A nanobody against the bacterial sulfur reduction protein DsrE

The starting nanobody rests its CDR2 and CDR3 loops on a patch of helices and loops in DsrE. All structures and effects on binding described here come from computation, not experiment.

Target sequence: MHFVISATYGPTDPTRAMLPFIFAATALQDGDKVTLMLFADSVFTAVDGVAGKLVPVGPPNKYEDVVAHANATVLVCKPCLEARGLNGGALDRRVRLGGMNDFHAAAKEADAKVINF

Starting nanobody: QVQLQESGGGLVQAGGSLRLSCAKSGRTDRIKKMGWFRQAPGKEREFVAAIVLELDITNYADSVKGRFTILRDKGMNTAYLQMNSLEPEDTAVYYCAATETFLVPERAWVFWGQGTQVTVSS

Residues are numbered sequentially along each chain, not by an antibody scheme. The binder's Val52, Leu55, Ile57 and Phe102 gather around the target's Phe44, while its Glu54 touches target Thr12. In CDR3, Leu103 and Val104 lie against the target's Ala83 and Arg84.

What does V110R do in CDR3? It is predicted to be neutral. Neither valine nor arginine keeps a contact with DsrE, and the starting sequence remains the working design.

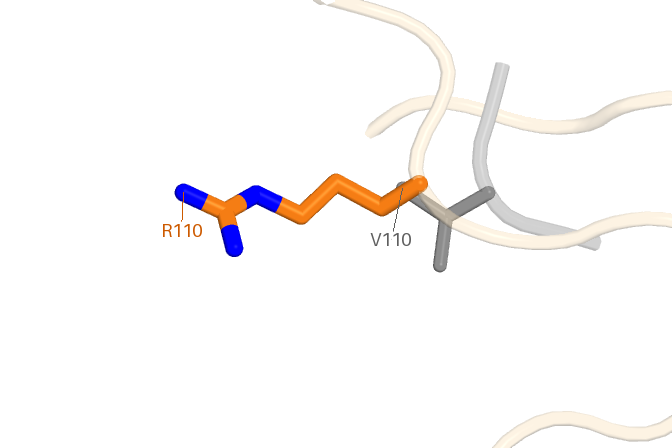
V110R, with the old side chain gray and the new one orange; target residues, blue in other close-ups, are too distant to appear. These views use one predicted model apiece and draw its polar contacts as dashes; a bond that most other predictions lack is treated as absent in the text.

How does F102H fare in the same loop? The change is computed to be unfavorable. Histidine keeps phenylalanine's contacts with the target's Asp41 and Phe44 and adds a hydrogen bond to Asp41. That bond probably fails to repay the cost of burying a smaller, more polar ring.

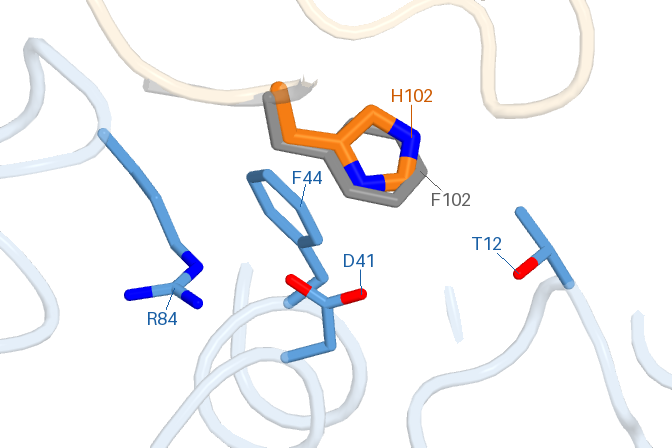
F102H with target Thr12, Asp41, Phe44 and Arg84.

What about V104Q? This mutant is predicted to be beneficial and becomes the working design. The backbone hydrogen bond to the target's Ala83 persists, while packing shifts from Ala83 and Arg84 to Arg84 and Gly85. The longer, polar glutamine may better suit the exposed backbone where the target's helix ends.

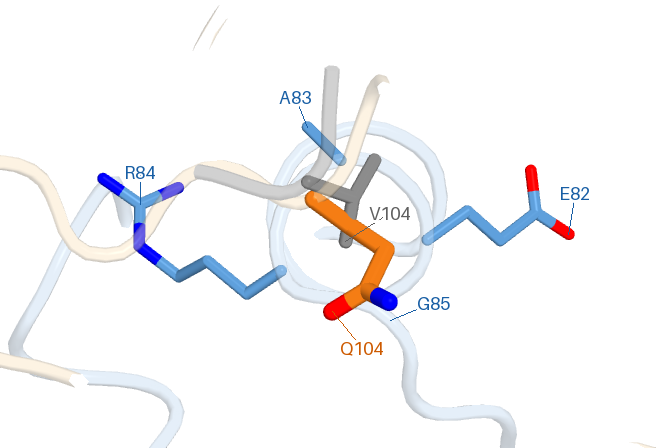
V104Q with target Glu82, Ala83, Arg84 and Gly85.

What happens with L55W in CDR2? It is predicted to be deleterious. Tryptophan touches the target's Pro11, Thr12 and Phe44 as leucine does, but the binder's Val52 loses Phe44 and its Glu54 loses Thr12. The bulky ring seems to push its neighbors off the surface.

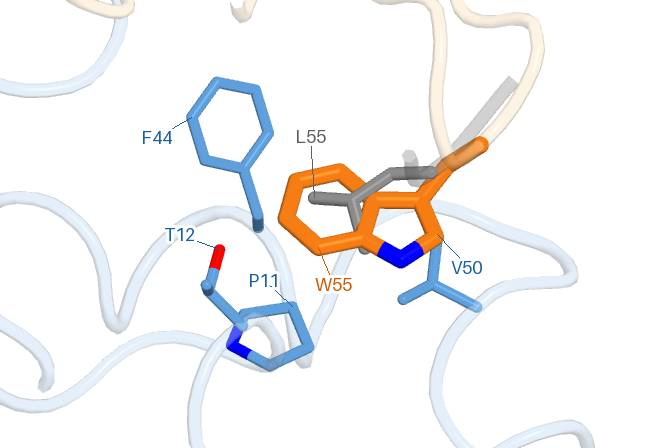
L55W with target Pro11, Thr12, Phe44 and Val50.

And L55I, an exchange of isomers? This is computed to be strongly unfavorable. Leucine sits against the target's Pro11, Thr12 and Phe44, whereas the mutant cannot be placed reliably, leaving no contacts to compare. Branching nearer the backbone may spoil the fit.

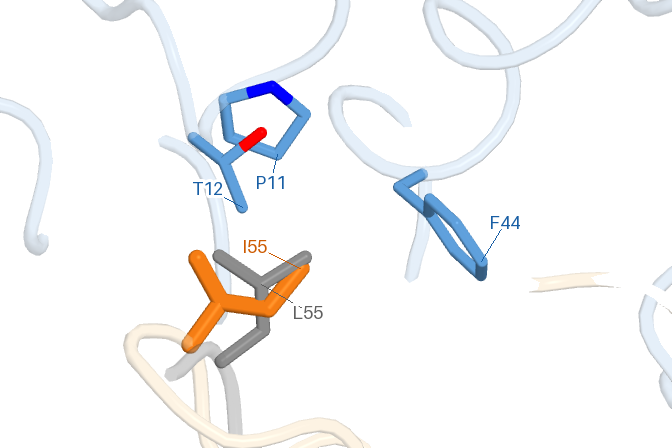
L55I with target Pro11, Thr12 and Phe44.

How does nearby I57Y turn out? It is predicted to be highly deleterious. Isoleucine fits a hydrophobic patch made of the target's Phe44, Val47, Val50 and Leu86. With tyrosine no dependable binding arrangement emerges, perhaps because the ring is too large for the space.

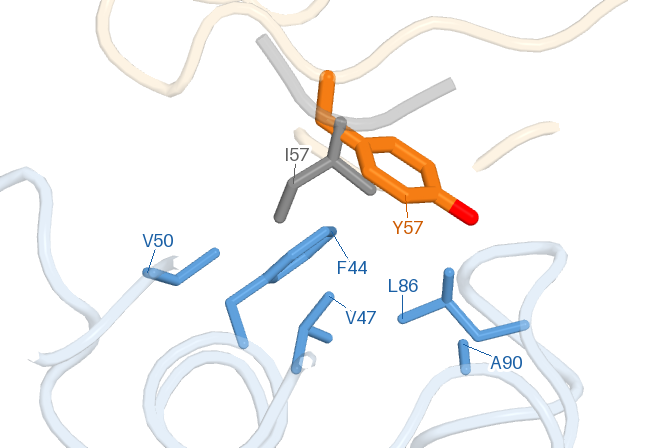
I57Y with target Phe44, Val47, Val50, Leu86 and Ala90.

What comes of V52Y? The change is computed to be unfavorable. Tyrosine retains valine's contact with the target's Phe44 and gains a hydrogen bond to the backbone of Arg84. These contacts do not explain the setback, though crowding is possible.

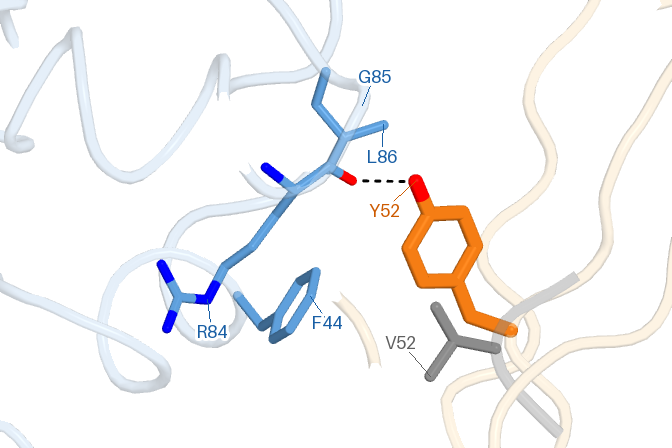
V52Y with target Phe44, Arg84, Gly85 and Leu86.

What does L103Y do in CDR3? It is computed to be favorable and joins Gln104 in the working design. Both side chains lie against the target's Ala83 and Arg84, so any advantage may come from the kind of contact: an aromatic ring can pair well with arginine's flat, positively charged end.

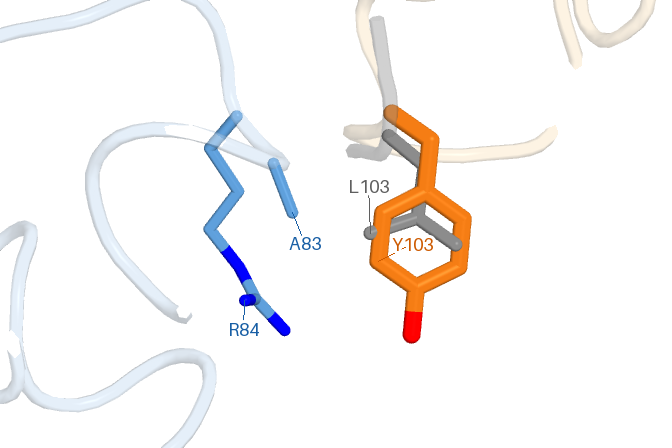
L103Y with target Ala83 and Arg84.

How about F102W next door? This mutant is predicted to be strongly deleterious. Phenylalanine now touches the target's Arg84 as well as Asp41 and Phe44, while the tryptophan version has no trustworthy placement. The site may be too tight for a double ring.

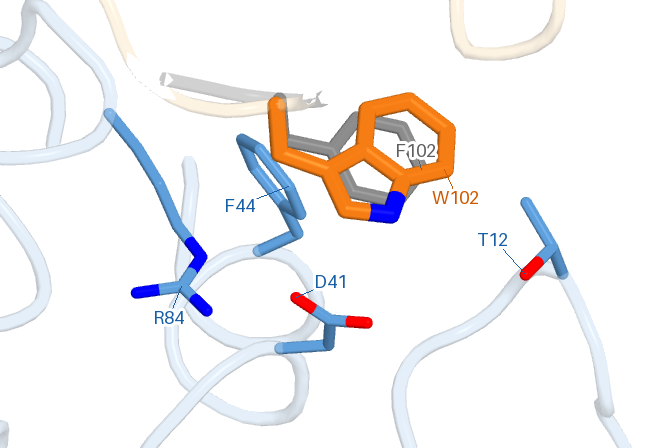
F102W with target Thr12, Asp41, Phe44 and Arg84.

What follows from L55G? It is computed to be very unfavorable. Glycine removes the side chain that covers the target's Pro11, Thr12 and Phe44, and the modelled complex becomes uncertain. Lost hydrophobic packing and a looser loop could both contribute.

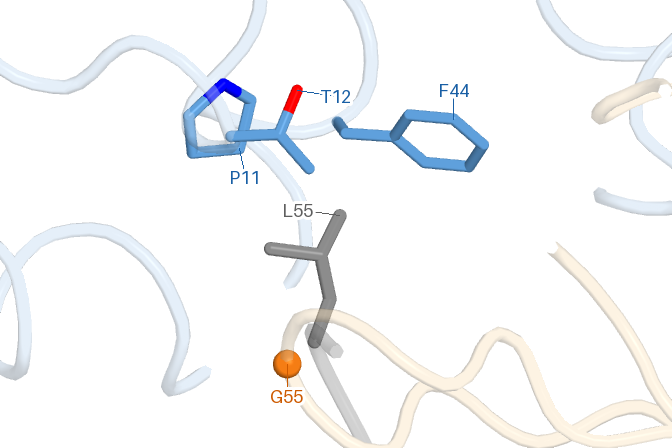
L55G laid onto the earlier design's pose, with target Pro11, Thr12 and Phe44.

What is the effect of A108Y in CDR3? It is predicted to be beneficial and is carried forward with Tyr103 and Gln104. Neither alanine nor tyrosine here touches DsrE consistently, and the binder's Tyr103 loses its contact with target Ala83. The contacts leave the gain unexplained; an effect on loop shape is one possibility.

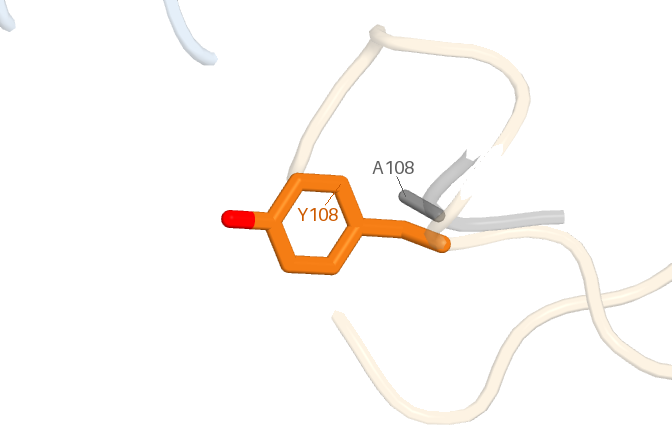
A108Y, with no target residue near enough to draw.

And the adjacent R107K? It is predicted to be neutral and is not kept. Both residues are positively charged, and neither has a lasting contact with the target.

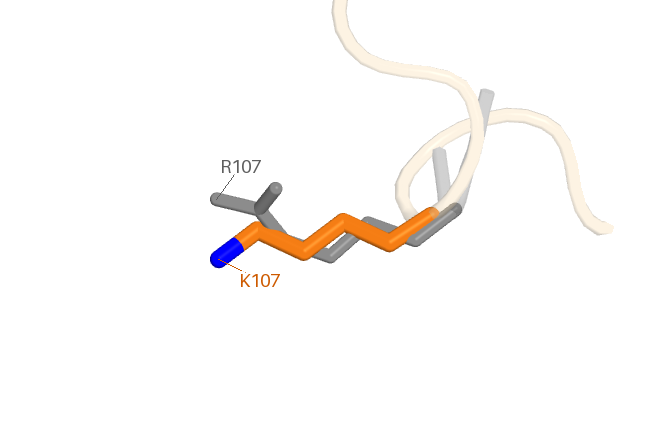
R107K, with no target residue within drawing range.

How does K33R in CDR1 fare? It is computed to make little difference, so Lys33 stays. Either side chain only grazes the target's Arg84, probably too lightly to matter.

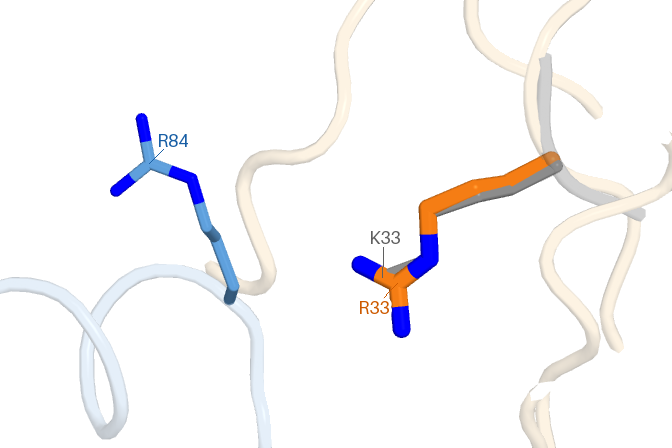
K33R with target Arg84.

What happens with Y103R? The change is computed to be unfavorable. Tyrosine's packing against the target's Arg84 gives way to two positive charges close together. Their repulsion likely outweighs the contact that the binder's Gln104 regains with Arg84.

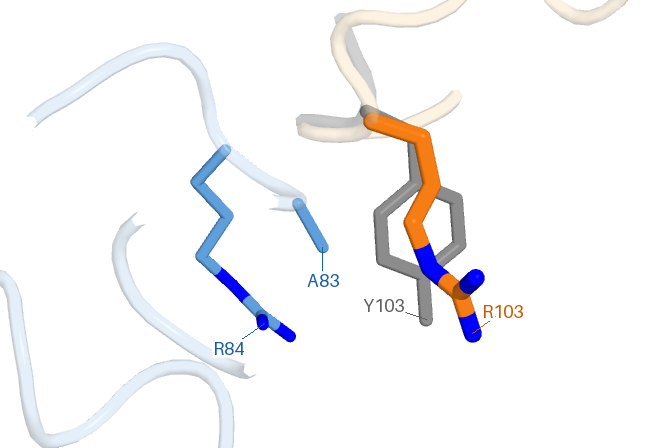
Y103R with target Ala83 and Arg84.

What does the reversion Q104V do? It is predicted to be strongly deleterious. Valine keeps the backbone hydrogen bond to the target's Ala83 and the contact with Gly85, and also touches Arg84. However, the binder's Asn59 loses a hydrogen bond that it makes to the Gly85 backbone in the working design. Glutamine may therefore help hold this CDR2 residue in place.

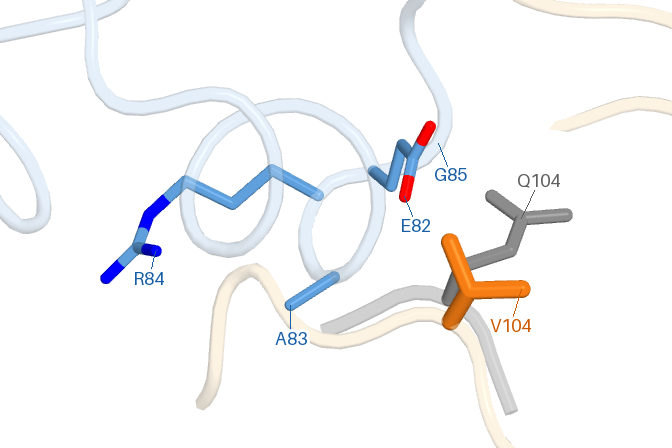
Q104V with target Glu82, Ala83, Arg84 and Gly85.

And the reversion Y103L? It is computed to be unfavorable. Leucine touches the target's Ala83 and Arg84, where tyrosine touches only Arg84. This suggests that a ring against the arginine is worth more than the extra contact.

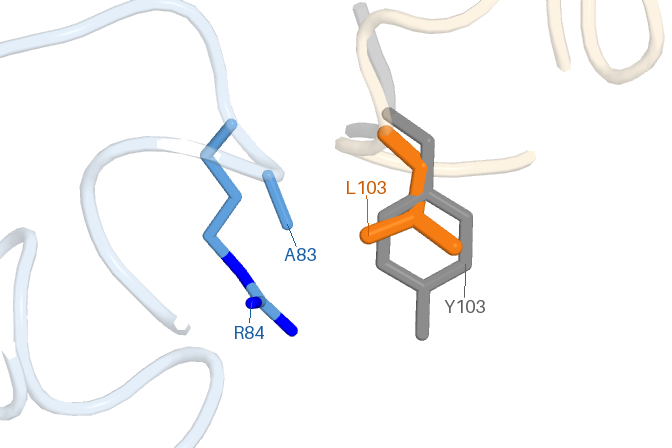
Y103L with target Ala83 and Arg84.

How does V110I turn out? It is predicted to be neutral, and valine stays. Like valine and arginine at this position, isoleucine forms no persistent contact with DsrE.

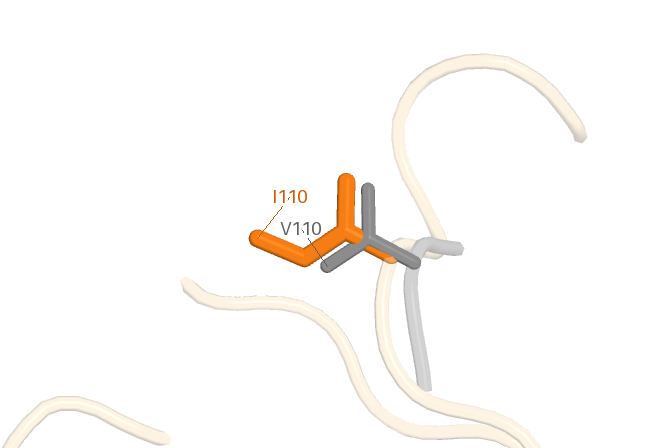
V110I, with no target residue close enough to show.

What about I57L? This mutant is predicted to be deleterious. Leucine keeps the target's Phe44 and Val47 but loses Val50 and Leu86, so isoleucine's shape appears to fill the patch more completely.

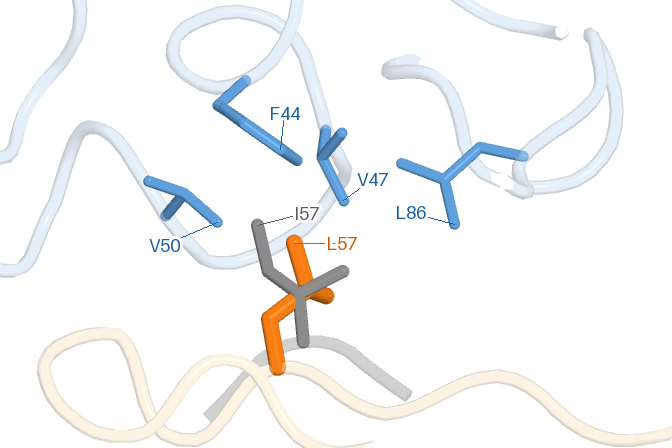
I57L with target Phe44, Val47, Val50 and Leu86.

The best design overall carries L103Y, V104Q and A108Y, all in CDR3. It is computed to be far more favorable than the start, and its interface is predicted with confidence.

Final nanobody: QVQLQESGGGLVQAGGSLRLSCAKSGRTDRIKKMGWFRQAPGKEREFVAAIVLELDITNYADSVKGRFTILRDKGMNTAYLQMNSLEPEDTAVYYCAATETFYQPERYWVFWGQGTQVTVSS

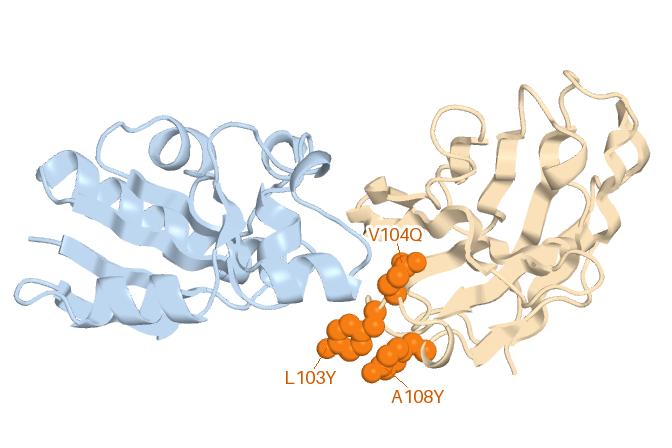
The final complex, with DsrE pale blue, the nanobody pale orange, and the L103Y, V104Q and A108Y side chains as orange spheres.

Against DsrE, the predictions favor a closely fitted hydrophobic cluster around the target's Phe44. On the binder, that means a small Val52, Leu55 reaching target Pro11 and Thr12, Ile57 reaching target Val47, Val50 and Leu86, and Phe102 beside target Asp41. At the target's Ala83 to Gly85, they favor the binder's aromatic Tyr103 against Arg84 and its polar Gln104, with hydrogen bonds to the target backbone from the Gln104 main chain and from Asn59. Tyrosine is also preferred at binder position 108, without a steady contact.

The predictions argue against enlarging any of the four cluster residues, altering the branching at binder positions 55 or 57, removing the side chain at 55, or putting histidine at 102. They also disfavor a positive charge at 103, next to the target's Arg84. Within the cluster, an added hydrogen bond is not predicted to make up for a change of shape.